The target is a bacterial DUF6876 domain-containing protein: MIDKIKLQAELKHFTGSEQIFYNPLFPKFRYTEGIKFLAQETHCYWLLDFIFINQHCEEIRNTPFQVWKLKVAQDHTATLSVEDGNCNEVKLFKIDYTDFPLEQFDLWFIEGTLILPSEY

The starting binder is a 122-residue nanobody (VHH): EVQLLESGGGLVQPGGSLRLSCAASGFTFRTYLDSWVRQAPGKGPEWVSGIIIDINQIYYADSVKGRFTISRDNSKNTLYLQMNSLRAEDTAVYYCAKLVYDYSTNSEKSYRGQGTLVTVSS

Predicted structure:
Amino acid sequence: MIDKIKLQAELKHFTGSEQIFYNPLFPKFRYTEGIKFLAQETHCYWLLDFIFINQHCEEIRNTPFQVWKLKVAQDHTATLSVEDGNCNEVKLFKIDYTDFPLEQFDLWFIEGTLILPSEY
Amino acid sequence: EVQLLESGGGLVQPGGSLRLSCAASGFTFRTYLDSWVRQAPGKGPEWVSGIIIDINQIYYADSVKGRFTISRDNSKNTLYLQMNSLRAEDTAVYYCAKLVYDYSTNSEKSYRGQGTLVTVSS
């Protein structure tokens, strides 16, 4: 069981990344140390894979700066939206179930690299 | 020992149909993504379709939407790709590929079978 307060405090320490990691099926897509930490601690590699697979959608692929917003309800349903850098919604996805531990979480995807906003 | 074995490829005329199968065995790790990837002669690999296991959502590349259907039979541990309305540009070796989380190395790992050849030719 993950402590939400401790997780949020640990995530703030990621203000840049010295290493870059690659998705083994989609190796053109990269992610940072902060994203790897998140994925390991919360078991959310499905979220990384979700974001990478949806780069096949032209609307999303043609958005060079993507803000992905995960919102998790008390009943463990969720929405995942992607916006451009001007707060325009590009697409919205409904998720029937997730055990992701935070009620709201943002990830940024910039020209093939997934990062925490704090690592920008 | 992890094994993925594709079958069901062959020669088919444009407009025809094929059903590909991928039998999986030996997986002891959590699987996050079941997918089909194809590689046409002289080209790089192209992702075709996938199922994100944790959220049970299905995705298709734009080039195959409406023509291809991915499915699973968990009792047989088998992934399927139903391909309808085949075109010459669908000619490729088709691989099933799985992304798993390896807890011993704390990393994602991909596994891919040998592939099965689909040739669409008039």

The site centers on a helical stretch of the target carrying Y45, W46, D49, F50, I53 and N54. Around it lie a loop running from N23 to F26, a patch with Q40 and H43, and a strand and loop spanning F93 to Y97. Residues are numbered sequentially along each chain, with no antibody numbering scheme.

All the structures and binding outcomes here come from computation, and none has been measured. Each design is built from and compared with the best one so far, called the reference, which at first is the starting nanobody.

## Design 1: D54E and E108H

The binder's D54, in CDR2, rests against target W46. Its E108, in CDR3, touches target P24 and Y45 and sits near the similarly charged D49. Together, D54E and E108H are expected to weaken binding severely. The model finds no reliable placement for this binder, so there are no new contacts to read, and neither change can be blamed alone.

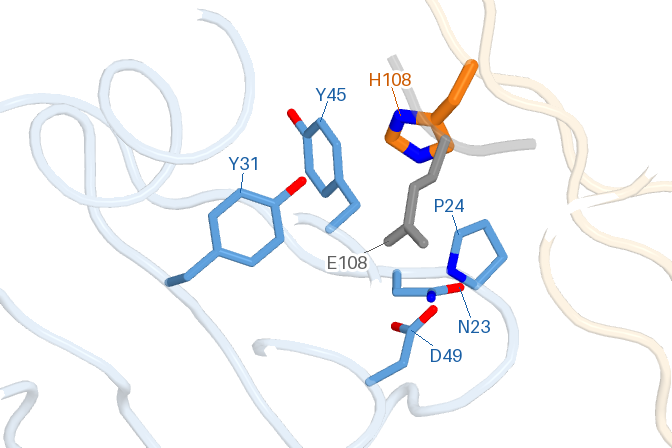
E108H near target N23, P24, Y31, Y45 and D49, with the old side chain in gray, the new one in orange and target residues in blue. Throughout, dashed lines are the polar contacts of just the one model drawn; the description keeps to bonds found in a majority of the models.

## Design 2: I55A

I55, in CDR2, nestles against target W46, F50 and I95. Predicted affinity following I55A turns out much lower, and the bound arrangement becomes uncertain. Alanine is probably too short to cover the hydrophobic patch that isoleucine reaches.

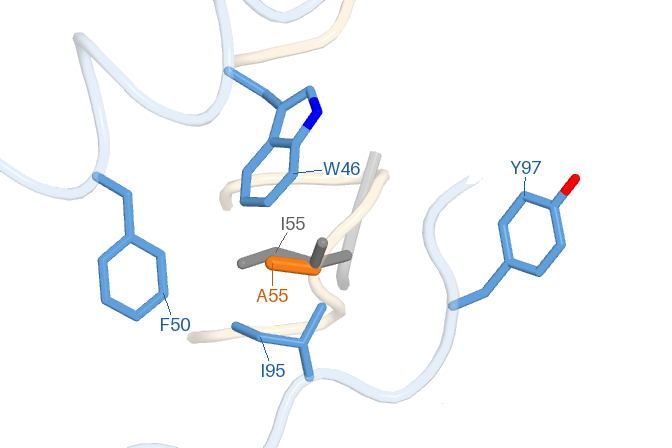
I55A beside target W46, F50, I95 and Y97.

## Design 3: L33F and Q57Y

L33, in CDR1, touches target F26, while Q57, in CDR2, hydrogen-bonds to the backbone of target K94. What is modeled here is L33F with Q57Y, and the pair appears to enhance binding.

F33 meets both L25 and F26 on the target, and Y57 lies against target F50 while hydrogen-bonding to N54. Elsewhere, binder Y103 reaches target H43, and binder E108 gains hydrogen bonds to target N23 and Y31. The larger rings plausibly cover more nonpolar surface, though their contributions cannot be separated. This design becomes the reference.

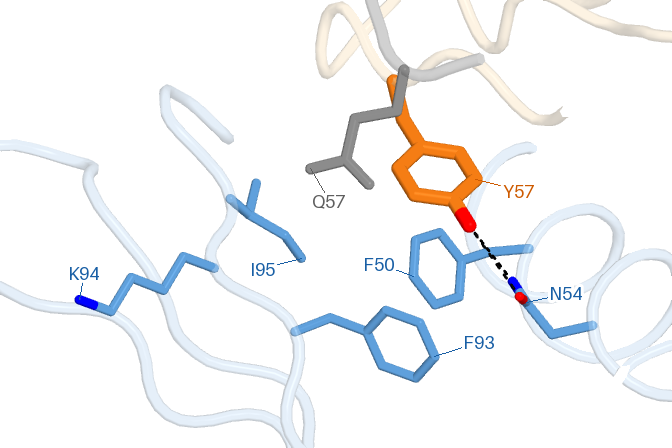
Q57Y among target F50, N54, F93, K94 and I95.

## Design 4: I52N and D54M

In the reference's CDR2, I52 contacts target W46 and F50, and D54 also leans on W46. In the calculation, I52N with D54M appears to compromise binding.

M54 still touches W46, while N52 trades side-chain packing for a hydrogen bond to the W46 backbone. Other contacts slip, including that of binder F33 with target F26. A polar residue at 52 may be a poor match for this aromatic surface, but D54M could share the cost.

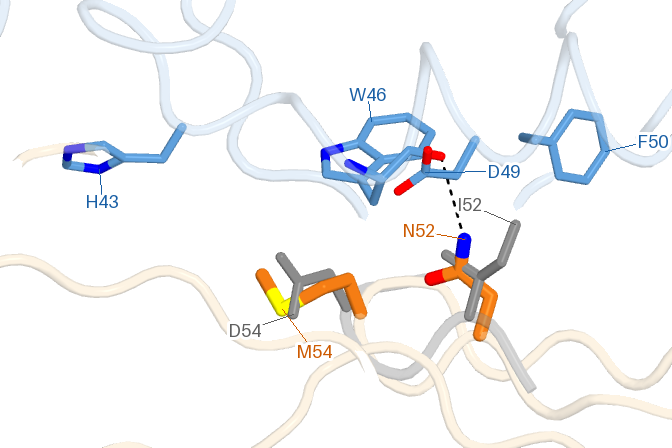
I52N and D54M with target H43, W46, D49 and F50.

## Design 5: Y57R

The binder's Y57 lies on target F50 and hydrogen-bonds to N54. Relative to the reference, Y57R seems to strongly disfavor the modeled complex.

Arginine keeps contact with F50 and finds a hydrogen bond to the target's K94 backbone, while the binder's framework residue W47 loses target H56. Those shifts hardly explain so large a drop. Perhaps a flexible, charged chain covers F50 less well than a flat ring.

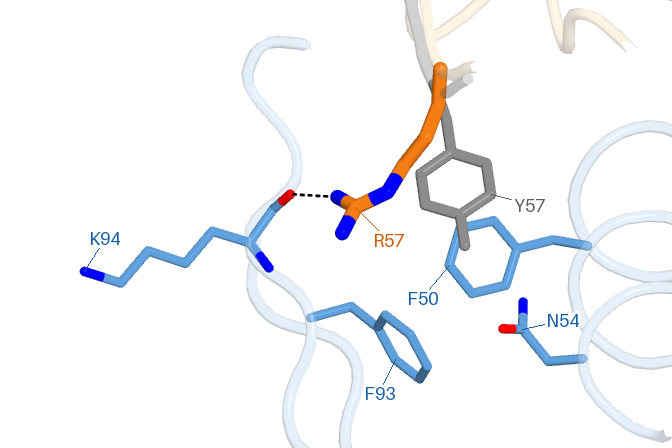
Y57R next to target F50, N54, F93 and K94.

## Design 6: E108Q

The binder's E108 hydrogen-bonds to target N23 and Y31, touches P24 and Y45, and remains close to D49. The binder bearing E108Q is predicted to stick to the target about as well as the reference.

Glutamine keeps the packing but gives up both the hydrogen bonds and the charge repulsion, effects that may cancel. The reference keeps E108.

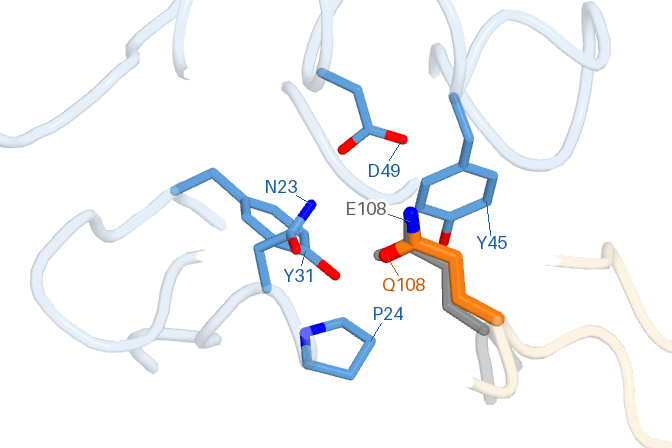
E108Q with target N23, P24, Y31, Y45 and D49.

## Design 7: I55H

This change puts a polar ring where binder I55 meets target W46, F50 and I95. I55H is expected to weaken binding.

Histidine only grazes target D96, and its binder neighbors I52 and D54 both lose W46. New contacts elsewhere, such as binder F33 on target I53, apparently do not compensate. Taken with I55A, this suggests that the position needs both bulk and hydrophobicity.

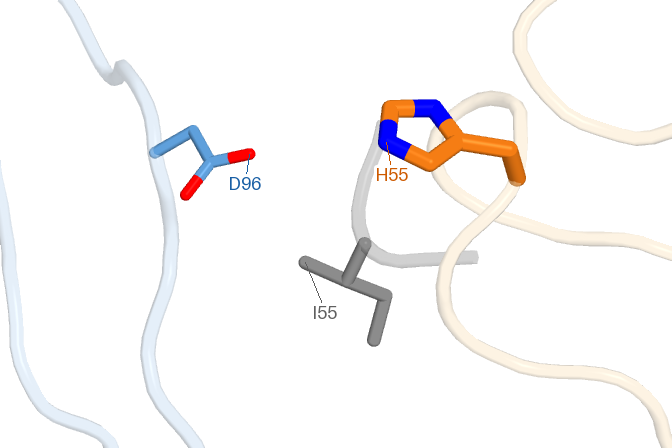
I55H near target D96, with the old binder superimposed on the new pose.

## Design 8: E108L

Leucine removes the charge of binder E108 near target D49, along with the polar tip that bonds to N23 and Y31. Computed affinity following E108L turns out far lower, with no dependable binding geometry.

Since glutamine is tolerated, loss of charge alone is an unlikely cause. This partly polar corner may need a long side chain with a polar end, which the shorter, branched leucine cannot supply.

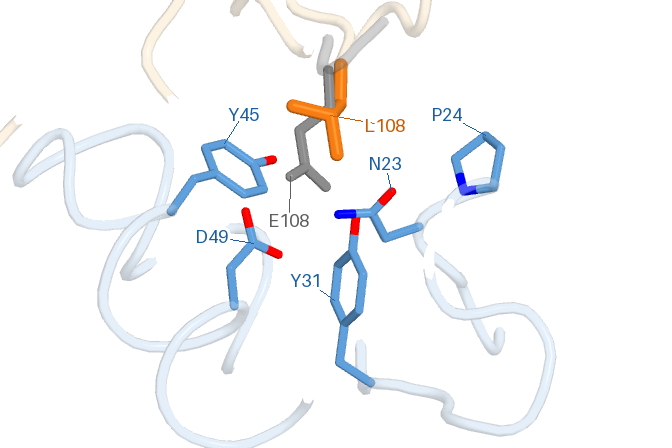
E108L beside target N23, P24, Y31, Y45 and D49.

## Design 9: Y57E

Here an acid replaces the binder tyrosine that contacts target F50 and N54. The modeled change is Y57E, and it appears to impair binding greatly.

Glutamate keeps neither contact and ends up near the target's negatively charged D96. Lost aromatic packing probably hurts, as it may with arginine, and charge repulsion could add to the penalty.

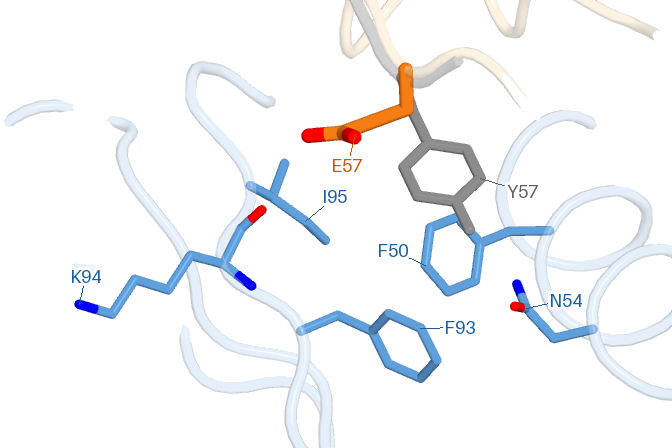
Y57E among target F50, N54, F93, K94 and I95.

## Design 10: F33L and Y57D

Binder F33 touches target L25 and F26, and binder Y57 engages target F50 and N54. In the prediction, F33L with Y57D appears to compromise binding severely.

The model cannot settle on a bound position. Y57D is the likelier culprit, since the starting nanobody docks with L33 and another acid at 57 fares badly, but this pair does not isolate it.

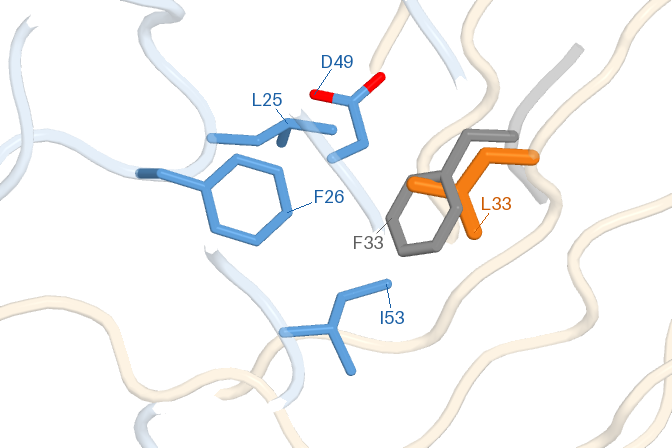
F33L with target L25, F26, D49 and I53.

## Design 11: S35D and E108D

S35, in CDR1, has no consistent contact with the target, whereas binder E108 reaches target N23, P24, Y31 and Y45. Relative to the reference, S35D with E108D seems to make the computed complex much less favorable.

D35 merely brushes target L25, and D108 scarcely reaches target N23. Binder F33, W47 and Y57 also lose contacts. Aspartate may be too short at 108, and a new charge beside the nonpolar L25 may be costly too.

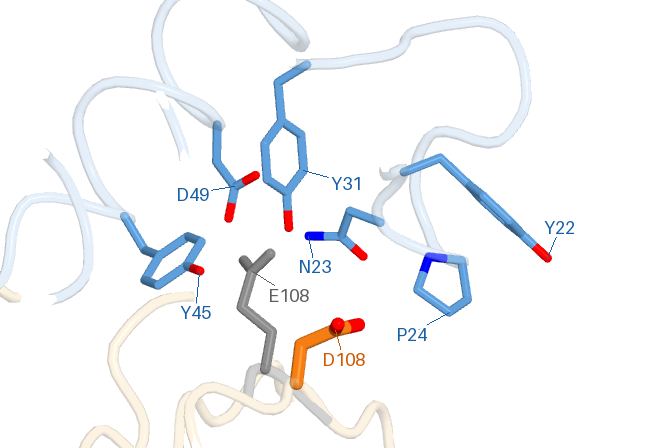
E108D near target Y22, N23, P24, Y31, Y45 and D49.

## Design 12: S110D

S110, in CDR3, sits against target P24 and L25. The binder bearing S110D is predicted to hold the target less well than the reference.

Aspartate touches the same residues, but the backbone of binder N106 loses its hydrogen bond to target Q40. A likely problem is that the charge is partly shielded from water by nonpolar neighbors that offer it no partner.

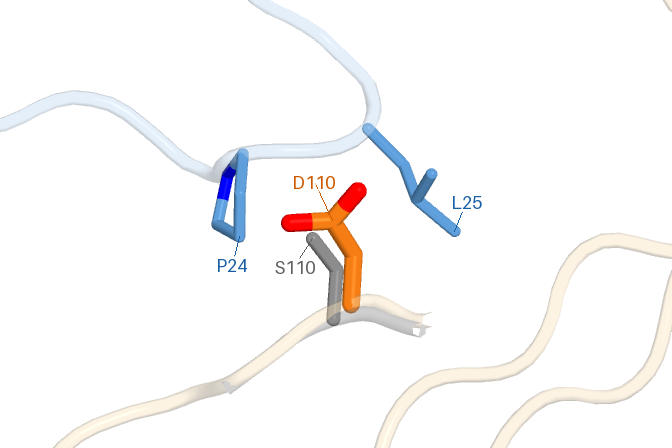
S110D against target P24 and L25.

## Design 13: I52F

The binder's I52 contacts W46 and F50 on the target helix, and phenylalanine is a larger, equally nonpolar replacement. I52F is expected to improve binding.

The ring lies across target D49, F50 and I53. Binder N56 gains a hydrogen bond to target D96, and binder L99 reaches target D49. In exchange, binder F33 leaves target F26, binder D54 leaves target W46, and binder Y57 loses its bond to target N54. Broader coverage of the helix plausibly outweighs those losses. This becomes the reference, carrying L33F, Q57Y and I52F.

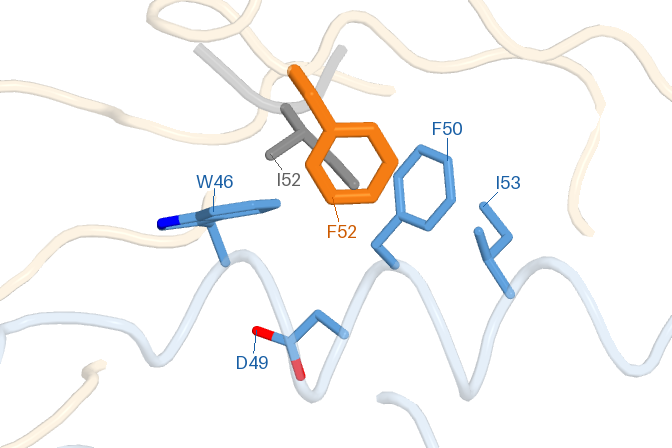
I52F beside target W46, D49, F50 and I53.

## Design 14: A97R and Y103D

In CDR3, A97 touches target L25 and Y103 touches target H43. Predicted affinity following A97R and Y103D turns out essentially unchanged.

R97 still contacts L25, perhaps through the nonpolar part of its chain, while D103 only skims H43. Binder W47, L99 and N106 also lose contacts, so the contacts do not explain the even result. Neither change is carried forward.

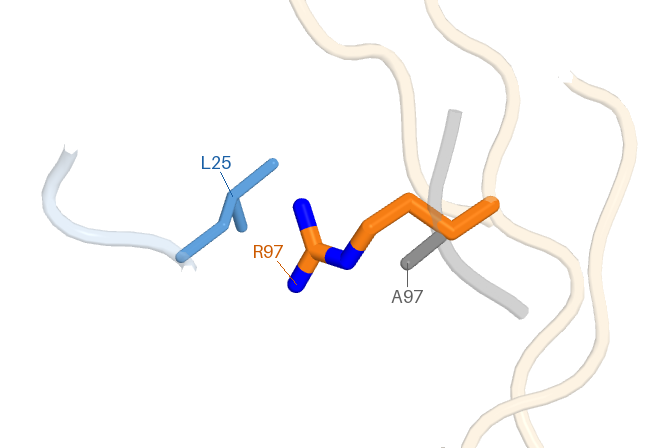
A97R next to target L25.

## Design 15: F52Y

This change adds a hydroxyl to the binder ring that covers target D49, F50 and I53. What is modeled is F52Y, and it appears to impair binding.

Tyrosine hydrogen-bonds to the backbone of D49 and F50 and stays against F50, but no longer rests on I53. Binder K65 also comes near the similarly charged target K91. The new bonds may not repay the cost of pulling a hydroxyl out of water and disturbing the packing.

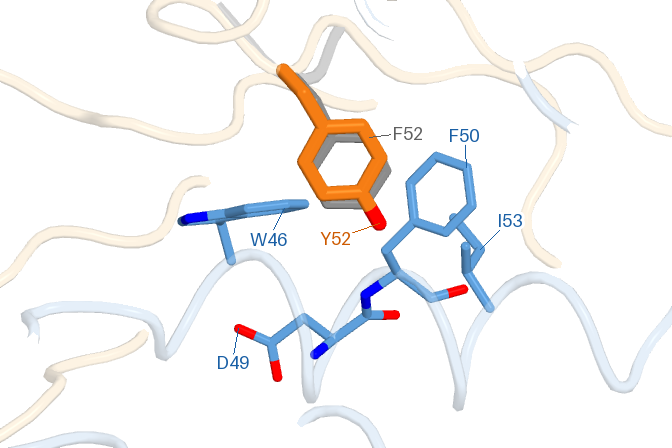
F52Y with target W46, D49, F50 and I53.

## Design 16: D54W and Y59I

In the reference's CDR2, D54 makes only glancing contact with target Y97, and Y59 rests on target I53. Relative to the reference, D54W with Y59I seems to disfavor complex formation in the model.

W54 reaches target W46, and I59 keeps I53. However, binder W47 loses target L25 and F26, and binder A97 also loses L25. The pair may shift how the nanobody sits on that loop, though either change could be responsible.

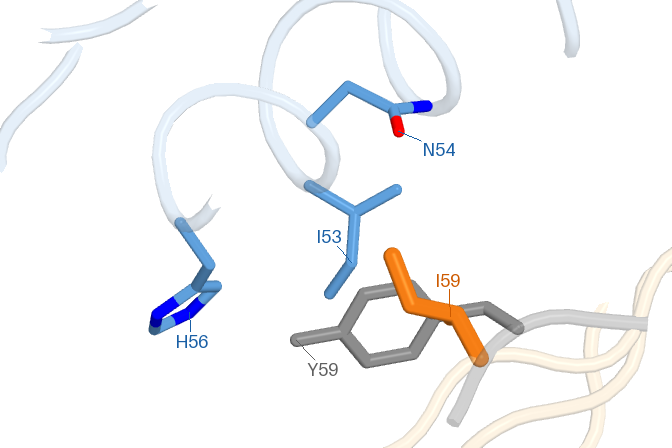
Y59I near target I53, N54 and H56.

## Design 17: F52K

Lysine brings a positive charge to where binder F52 meets target D49, F50 and I53. The binder bearing F52K is predicted to stick far worse than the reference, and no trustworthy docked arrangement emerges.

A salt bridge with D49 might look possible, but the ring's nonpolar coverage of F50 and I53 probably matters more.

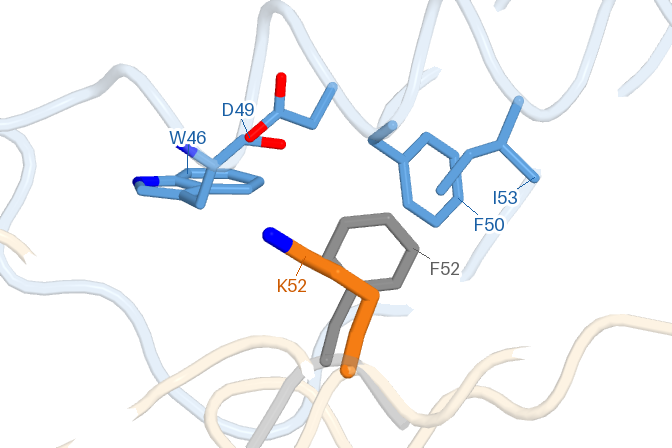
F52K beside target W46, D49, F50 and I53.

## What this target wants

The best binder overall is design 13, which combines L33F, I52F and Q57Y. It has a confidently modeled interface and is predicted to bind far better than the starting nanobody.

Its sequence is: EVQLLESGGGLVQPGGSLRLSCAASGFTFRTYFDSWVRQAPGKGPEWVSGIFIDINYIYYADSVKGRFTISRDNSKNTLYLQMNSLRAEDTAVYYCAKLVYDYSTNSEKSYRGQGTLVTVSS

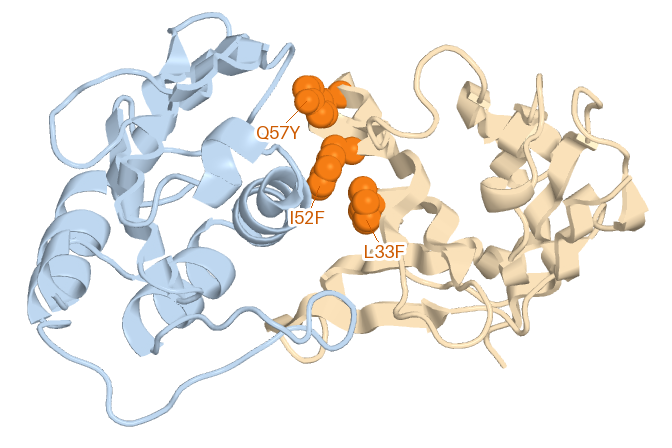
The whole final complex, with the target in pale blue, the binder in pale orange and the side chains that differ from the start as orange spheres.

Above all, the predictions favor a CDR2 that surrounds target F50 with hydrophobic and aromatic side chains. Binder position 52 does best with phenylalanine, ahead of isoleucine, tyrosine and lysine. Position 55 favors the nonpolar bulk of isoleucine against target W46, F50 and I95. Position 57 favors tyrosine, which ends up against target F50 and F93, over a charge of either sign. Binder F33 finishes on target I53, though its own benefit is never isolated.

Around that core, the binder's framework W47 spans target L25, F26, I53 and H56, while CDR3 covers target Q40, H43 and Y45. At binder position 108, the predictions favor a long polar side chain, either glutamate or glutamine, and at 110 they prefer a small neutral serine to aspartate.

They argue against charges at binder positions 52 and 57, an acid at 110, a small or polar residue at 55, and leucine at 108. They also discourage trading packing for hydrogen bonds on the target helix, where covering nonpolar surface appears to count for more.